# Mutating an antibody Fv against a Flavobacteriaceae exonuclease domain

How can one binder satisfy a surface that mixes acidic and basic side chains, exposed backbone and greasy rings? Polar groups need partners to replace the water they lose, while nonpolar ones need a close fit. An antibody Fv faces this problem on an exonuclease domain-containing protein from Flavobacteriaceae.

Target sequence: MSNTFAAIDFETAKGHHICSVGIVTFKDGVIVDEFHALIQPPNNDYNWHNIQVHGITEDDTRFAPNFKSVYPEIKKRISGITTVAHNESFDRTVLLKP

Starting design: VH: EVQLVESGGGLVQPKGSLKLSCAASGFTFESYQMNWVRQAPGKGLEWVARIYKSRQNYVTYYADSVKDRFTISRDDSQSMLYLQMNNLKTEDTAMYYCVRPSWDYWGQGTSVTVSS VL: DIQMTQSPASLSASVGETVTITCRASGNDDDNLAWFQQKQGKSPQLLVYNTNKLSDGVPSRFSGSGSGTQYSLKINSLQPEDFGSYYCQHSWLDTLTFGGGTKLEIK

Backbone model:
Amino acid sequence: MSNTFAAIDFETAKGHHICSVGIVTFKDGVIVDEFHALIQPPNNDYNWHNIQVHGITEDDTRFAPNFKSVYPEIKKRISGITTVAHNESFDRTVLLKP
Amino acid sequence: EVQLVESGGGLVQPKGSLKLSCAASGFTFESYQMNWVRQAPGKGLEWVARIYKSRQNYVTYYADSVKDRFTISRDDSQSMLYLQMNNLKTEDTAMYYCVRPSWDYWGQGTSVTVSS
Amino acid sequence: DIQMTQSPASLSASVGETVTITCRASGNDDDNLAWFQQKQGKSPQLLVYNTNKLSDGVPSRFSGSGSGTQYSLKINSLQPEDFGSYYCQHSWLDTLTFGGGTKLEIK
């Protein structure tokens, strides 16, 4: 029984622009890896409503890497295993917009 | 006006412990992640630790040089940032600064000397 | 795992000259580098963030540039108040690394 999967959660600053990512990897029901990164969205631009939902602001991401830079770390952790998302429809859309 | 005031430095022996404090004022402290940065005498800057805010579950990150020996923490009700330093080494001798995330406001520093 | 190689380690220049300090990051292509100035006996001050954006109140004679792993800070028409130490800083995955520093002395 090779029961390995990753749980992934994104937060967005505005539209589909990601401002944080979390990935927890499970093997046989046990957490074996935890990954988190803040991400600077394009132009460090935020919608007020999104800030109220997750609390991440322009100041939090002013020095954070952009999505392009973080993507290899995300891909490395989800490639070849089952991935489960908090909001699967939304998270699939965000991943398809590299 | 934004102010960050470090305290709690001093002389301590190797393998000893010390707790640094940073008193914040002039801004909404609980809305900011916070950092510690140090500078050994005559040397460059070294990032030490970061703590995120309540909305990010106070998650912490450490430089490899201090991991498992130092603990960053905060008290939002008192607008205080802390650095608990255990198992101190001579290479931990430095001026310690607290810094908020826009990196435009640094404290004046508190000096830590680890010497036998 | 990010290494920052900053050069030169020290630099001596006259008022009115233009100087350039460089910083090379190992590994990552994120175009997100900051520059700090530290005058003798003072806390560091932010000059540049996001590679080329000046912090508030920083004179326009300062400029940052670069991409990928190569970054520069340029100071045009050097002034007496510009002497001190300069540090680059790179942020990666919630951690940070400073360069080794450049000490700028005015002749």
């Amino acid at each position: 029984m090779s029961n390995t999967f990753a749980a992934i959660d994104f937060e967005t600053a505005k539209g589909h622009h990601i401002c944080s990512v979390g990935i927890v990897t499970f093997k046989d029901g046990v957490i074996v890896d935890e990954f988190h990164a803040l991400i600077q969205p394009p132009n460090n631009d935020y919608n007020w409503h999104n800030i109220q939902v997750h609390g991440i602001t322009e100041d939090d991401t002013r020095f954070a890497p952009n999505f392009k830079s973080v993507y290899p770390e995300i891909k490395k952790r989800i490639s070849g295993i089952t991935t489960v998302a908090h909001n699967e429809s939304f998270d699939r859309t965000v991943l398809l917009k590299p | 006006e934004v102010q960050l005031v470090e305290s709690g430095g001093g002389l301590v022996q190797p393998k000893g412990s010390l707790k640094l404090s940073c008193a914040a004022s002039g801004f909404t402290f609980e809305s900011y992640q916070m950092n510690w940065v140090r500078q050994a005498p005559g040397k460059g800057l070294e990032w030490v630790a970061r703590i995120y805010k309540s909305r990010q579950n106070y998650v912490t990150y450490y430089a490899d040089s201090v991991k498992d020996r130092f603990t960053i923490s905060r008290d939002d009700s008192q607008s205080m940032l802390y650095l608990q330093m255990n198992n101190l080494k001579t290479e931990d001798t430095a001026m310690y600064y607290c810094v908020r995330p826009s990196w435009d406001y640094w404290g004046q520093g508190t000096s830590v000397t680890v010497s036998s | 795992d990010i290494q920052m190689t900053q050069s030169p380690a020290s630099l001596s220049a006259s008022v009115g000259e233009t100087v350039t300090i460089t910083c090379r990051a190992s590994g990552n292509d994120d175009d997100n580098l900051a520059w700090f100035q530290q005058k003798q006996g003072k806390s560091p001050q932010l000059l540049v963030y996001n590679t080329n954006k000046l912090s508030d109140g920083v004179p326009s004679r300062f400029s940052g540039s670069g991409s990928g792993t190569q970054y520069s800070l340029k100071i045009n028409s050097l002034q007496p108040e510009d002497f001190g130490s300069y540090y680059c800083q790179h942020s990666w995955l919630d951690t940070l690394t400073f360069g080794g520093g450049t000490k700028l002395e005015i002749k």

Binder residues are marked VH or VL and numbered sequentially along each chain, not by an antibody scheme. All structures and outcomes here are computed predictions of the interface, not measurements.

At the start, VH loops meet the target's Asp59 and Asp60, both domains surround its Phe63, and VL CDR-L3 reaches its His36 and Pro65. Each trial tests a mutation against the working design, the best so far.

## Trial 1: VL Trp92Tyr

What happens when a CDR-L3 tryptophan becomes a smaller aromatic?

Result: The mutant is a poorer predicted binder and is set aside. VL Trp92 rests against the target's Pro65, Ser69 and Val70. Tyrosine may cover too little of this patch, but the mutant's placement is too uncertain to read its contacts.

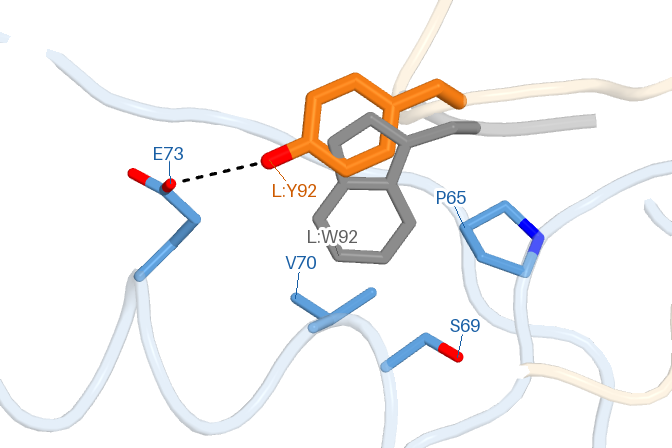
VL Trp92Tyr near target Pro65, Ser69, Val70 and Glu73, with the old side chain gray, the new one orange and target residues blue. Each close-up shows one of several predicted models, with close polar atoms joined by dashes; the text follows the consensus of the predictions, so the two can differ.

## Trial 2: VH Arg55Tyr

Can a neutral ring replace an arginine in CDR-H2?

Result: Predicted binding is about the same, so arginine stays. It hydrogen-bonds to the backbone of target Gln52 and Val53; tyrosine keeps only the Gln52 bond, and both lie against His54 and Gly55. VH Gln56 gains a bond to the target's His54 backbone while VL Asn50 loses its bond to Arg62, changes that may offset each other.

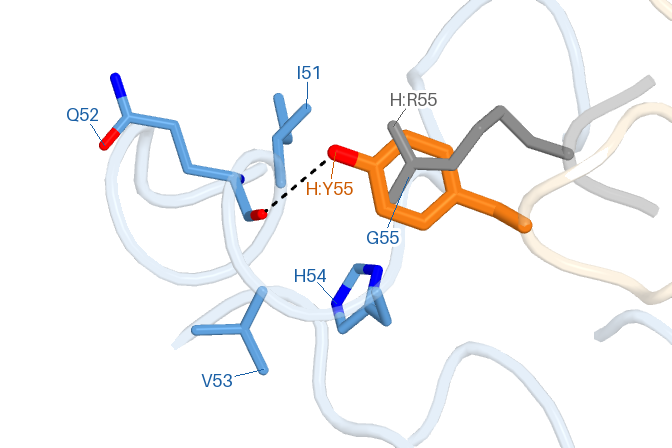
VH Arg55Tyr beside the target stretch from Ile51 to Gly55.

## Trial 3: VH Ser102Leu

What does a larger, nonpolar side chain do in CDR-H3?

Result: The mutation is predicted to be harmless, with no advantage, and is not kept. Serine touches target Arg62 and bonds to it through the binder's backbone. Leucine loses that bond but lies against both Asp59 and Arg62, apparently an even trade.

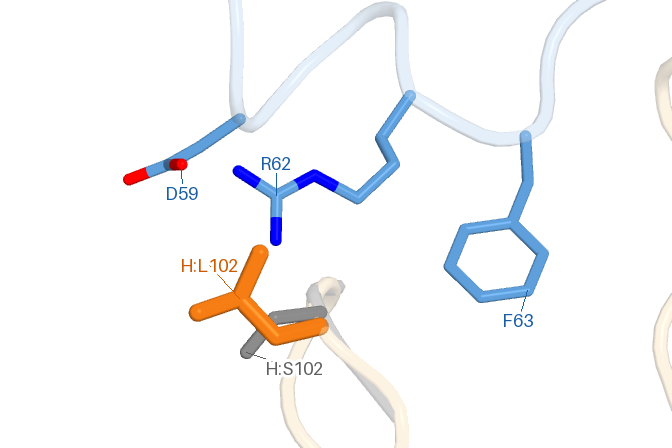
VH Ser102Leu with target Asp59, Arg62 and Phe63.

## Trial 4: VH Pro101Asn

How does CDR-H3 respond when proline gives way to an amide?

Result: This is a predicted gain, and VH Asn101 enters the working design. Proline grazes target Asp59 and Phe63, and asparagine only grazes Asp59 and Asp60, but VH Gln56 gains a hydrogen bond to Asp60. The benefit may be indirect, with a small polar residue letting the loops settle around the acidic pair.

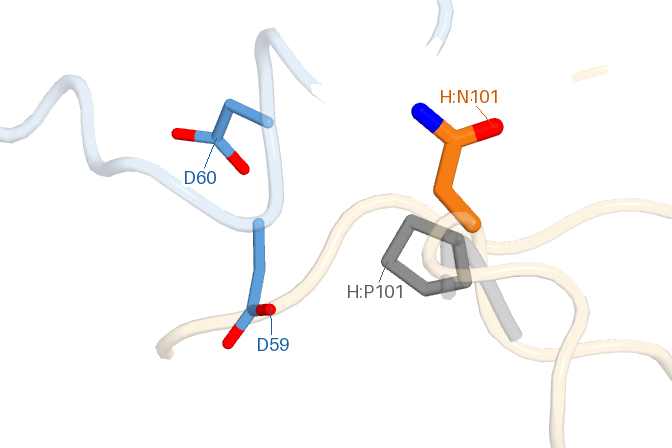
VH Pro101Asn with target Asp59 and Asp60.

## Trial 5: VH Trp103Tyr

Can tyrosine stand in for the tryptophan of CDR-H3?

Result: The two perform alike in silico, and tryptophan remains. Either ring presses on target Phe63. VL Tyr49 loses contact with that residue, while VH Asn101 and VL Asn32 gain bonds to the target backbone at Asp59 and Ala64, respectively, which may compensate.

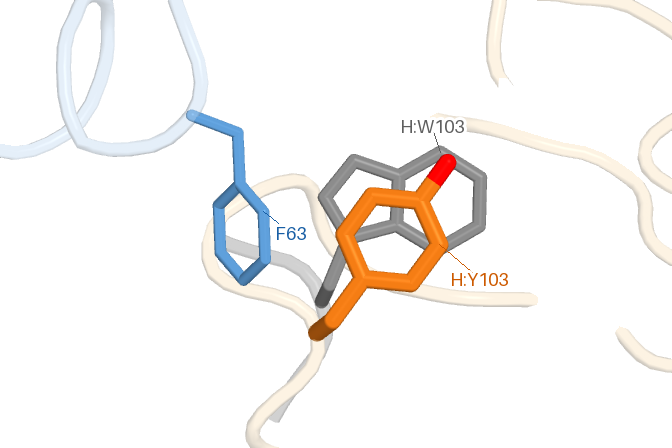
VH Trp103Tyr with target Phe63.

## Trial 6: VL Asp94Asn

What follows from exchanging a CDR-L3 acid for its amide?

Result: The mutant is predicted to bind better and becomes the working design. Before this mutation, aspartate only brushes target His36; asparagine hydrogen-bonds to its backbone. An amide can donate a hydrogen bond where a carboxylate cannot, and costs less to pull from water, which plausibly suits this strand.

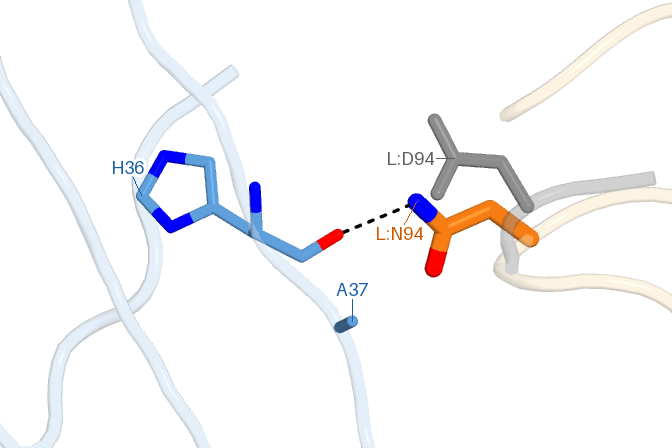
VL Asp94Asn with target His36 and Ala37.

## Trial 7: VL Leu96Ile

Does side-chain branching matter at this CDR-L3 position?

Result: Predicted binding hardly moves, so leucine stays. Neither isomer makes lasting contact with the target. VL Asn32 picks up a bond to the target's Ala64 backbone without evident benefit.

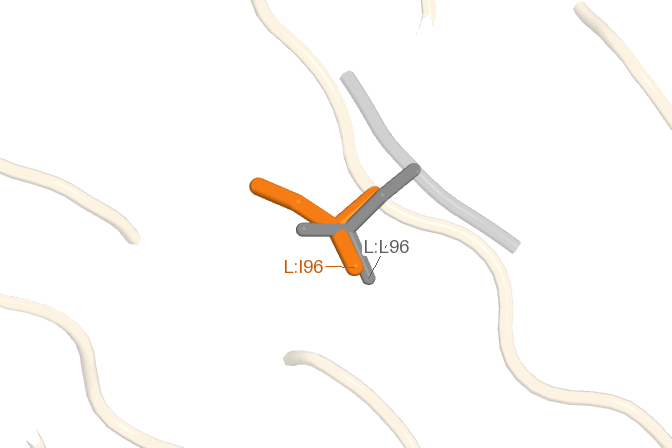
VL Leu96Ile, with no target residue near enough to draw.

## Trial 8: VH Asn101Lys

How does a long, positive side chain fare in CDR-H3?

Result: Lysine underperforms in silico, and asparagine is retained. Asparagine lightly touches target Asp60 and Phe63. Lysine bonds to the Asp60 backbone without forming a salt bridge, and VH Gln56 loses its bond to Asp60. The longer chain may disrupt the arrangement that asparagine allows.

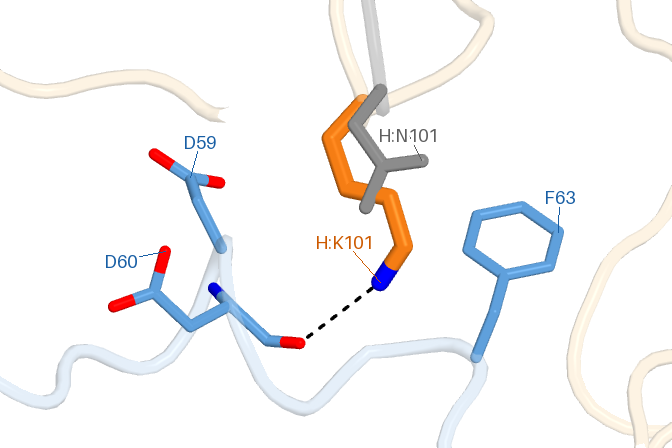
VH Asn101Lys with target Asp59, Asp60 and Phe63.

## Trial 9: VL Tyr49Asn

What if a framework ring beside CDR-L2 shrinks to an amide?

Result: The change is neutral in silico and is not adopted. Tyrosine lies against target Arg62 and Phe63, asparagine against Phe63 alone. VL Asn50 also loses its bond to Arg62 and VL Leu93 its contact with Val70, while VL Asp30 gains contact with Ser69. The contacts do not explain why these losses cost so little.

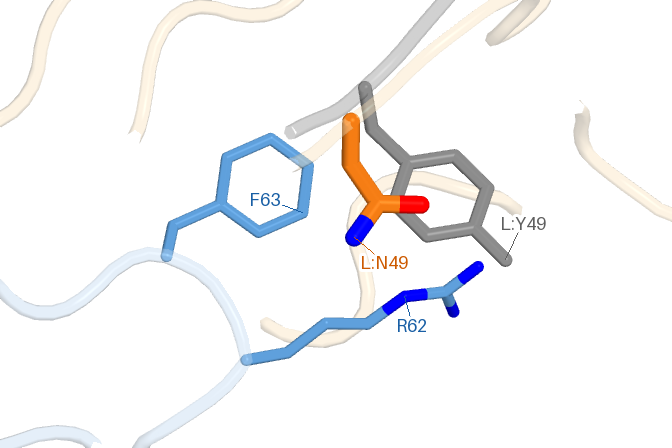
VL Tyr49Asn with target Arg62 and Phe63.

## Trial 10: VH Asn57Arg

What does an added positive charge do in CDR-H2?

Result: There is neither a predicted gain nor a loss, and asparagine stays. Neither residue holds a contact with the target, so the charge seems to find no partner.

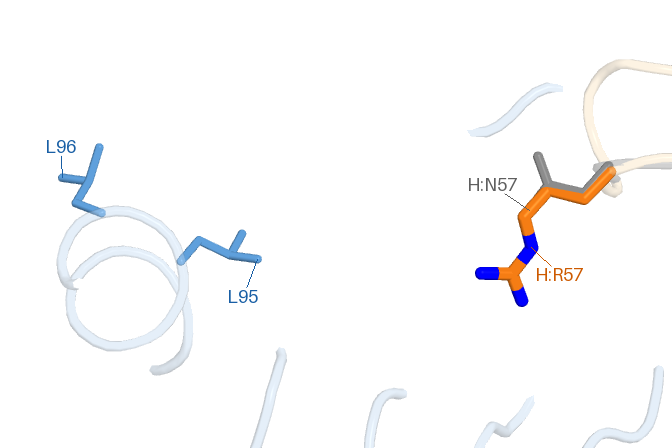
VH Asn57Arg with target Leu95 and Leu96.

## Trial 11: VL Asp29Glu

Does lengthening a CDR-L1 acid make a difference?

Result: The mutant is an equivalent predicted binder and is passed over. Both acids merely skim target Ser69, so the extra methylene brings no new interaction.

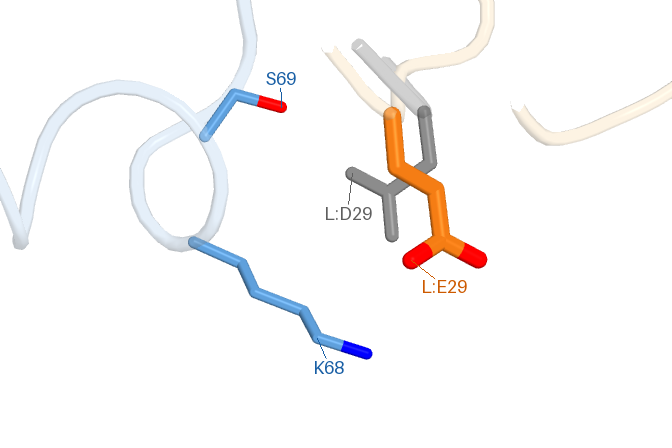
VL Asp29Glu with target Lys68 and Ser69.

## Trial 12: VL Asp30Pro

How does CDR-L1 take a backbone-constraining proline?

Result: The mutation is predicted to be harmless, but the working design is unchanged. Aspartate's faint contacts with target Pro65, Asn66 and Ser69 disappear, as does the bond from VL Asn50 to the Arg62 backbone. These interactions appear to contribute little.

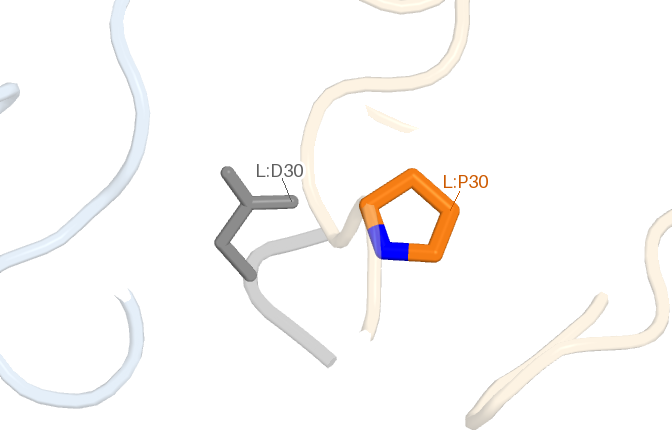
VL Asp30Pro, with the old binder overlaid on the new pose and no target residue near enough to draw.

## Trial 13: VH Ser31Asp

What happens when CDR-H1 acquires a negative charge?

Result: Predicted binding stays level, and serine is kept. Both residues have only marginal contact with target Asp60, probably too distant for like charges to repel much.

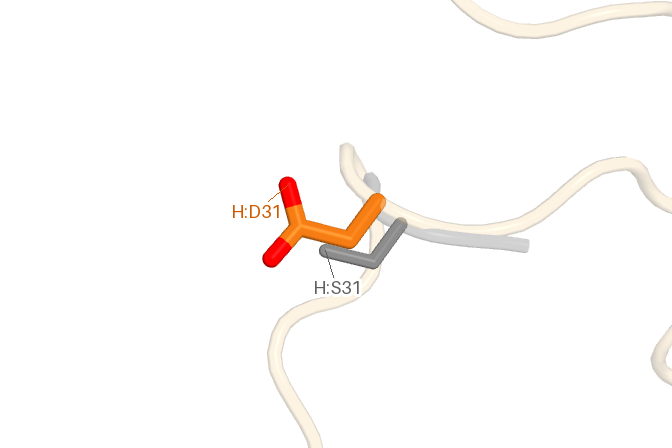
VH Ser31Asp, with no target residue near enough to draw.

## Trial 14: VH Asn57Gly

Does this CDR-H2 position need a side chain?

Result: Glycine matches asparagine in silico and is not carried forward. Neither engages the target steadily. Together with the arginine trial, this suggests a position outside the active contact surface.

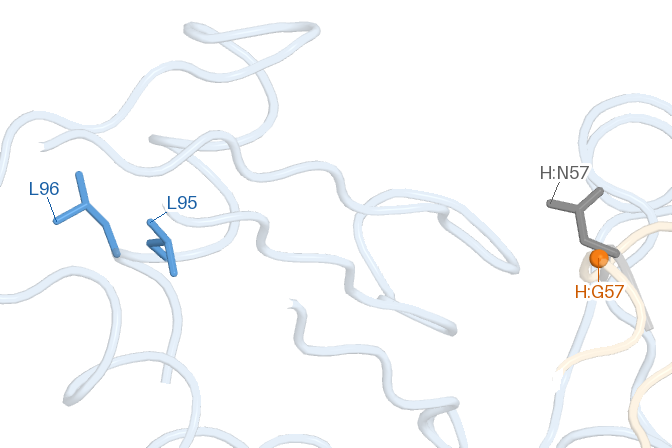
VH Asn57Gly with target Leu95 and Leu96.

## Trial 15: VL Asp30Asn

What does an acid-to-amide exchange do in CDR-L1?

Result: The mutant is predicted to bind about as well, so aspartate remains. Aspartate brushes target Pro65, Asn66 and Ser69, and asparagine just Pro65 and Ser69. Unlike the amide at VL 94, this one finds no hydrogen bond to the target.

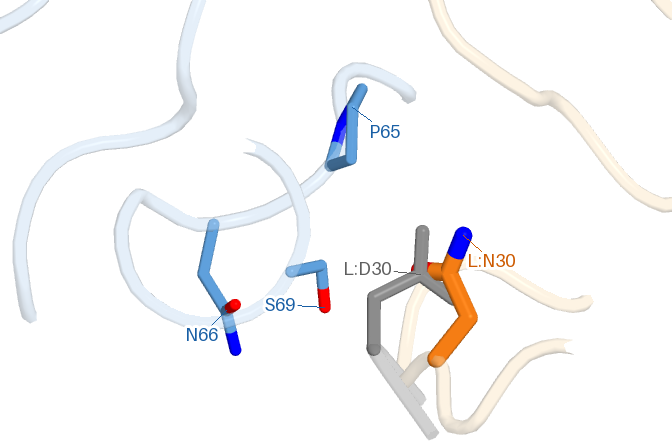
VL Asp30Asn with target Pro65, Asn66 and Ser69.

## Trial 16: VH Tyr32Arg

How does arginine compare with tyrosine in CDR-H1?

Result: Arginine outperforms in silico and joins the working design. Tyrosine touches and hydrogen-bonds to target Asp59; arginine keeps the contact and forms a salt bridge. VH Asn101 now also rests on Asp59 and bonds to its backbone and to Asp60, although VL Leu93 loses contact with Val70. Charge pairing and a tighter polar network likely share the credit.

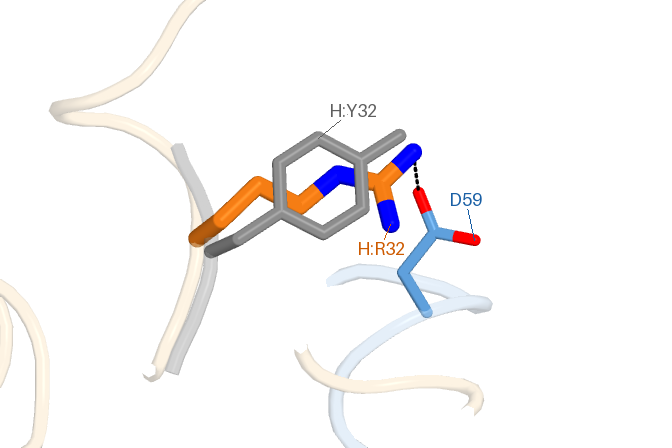
VH Tyr32Arg with target Asp59.

## The final design

The best design combines VH Tyr32Arg/Pro101Asn with VL Asp94Asn. It is a far better predicted binder than the start, with moderate confidence in the modelled interface.

Final design: VH: EVQLVESGGGLVQPKGSLKLSCAASGFTFESRQMNWVRQAPGKGLEWVARIYKSRQNYVTYYADSVKDRFTISRDDSQSMLYLQMNNLKTEDTAMYYCVRNSWDYWGQGTSVTVSS VL: DIQMTQSPASLSASVGETVTITCRASGNDDDNLAWFQQKQGKSPQLLVYNTNKLSDGVPSRFSGSGSGTQYSLKINSLQPEDFGSYYCQHSWLNTLTFGGGTKLEIK

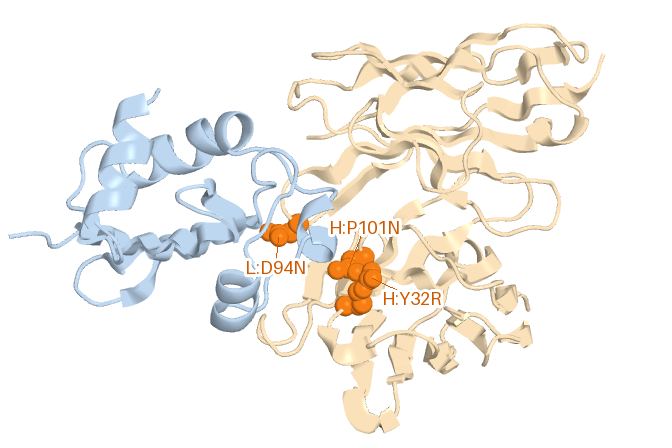
The final complex, with the target pale blue, the binder pale orange and the side chains that differ from the start as orange spheres.

## What this target wants

At the target's Asp59 and Asp60, the predictions favor well-placed positive charges supported by amides. VH Arg32 and Lys53 supply the salt bridges, and VH Asn101 and Gln56 the hydrogen bonds. Proximity to acids is not enough to justify a charge: VH 101 does better with asparagine than with lysine or proline.

The target's Phe63 sits among VH Trp103 and VL Asn32, Ala34, Phe36, Leu46, Tyr49, Gln89 and Ser91. Most of this pocket is untested, though it tolerates tyrosine at VH 103 or asparagine at VL 49. Against the target's Pro65 and Ser69, the predictions favor keeping the broad ring of VL Trp92 and avoiding tyrosine. Beside the His36 backbone, they prefer an amide to an acid at VL 94.

The mutations tried at VH 31 and 57 and VL 29, 30 and 96, which have little or no target contact, make no appreciable predicted difference. The predicted gains come from matching polar side chains to the target's acidic pair and exposed strand.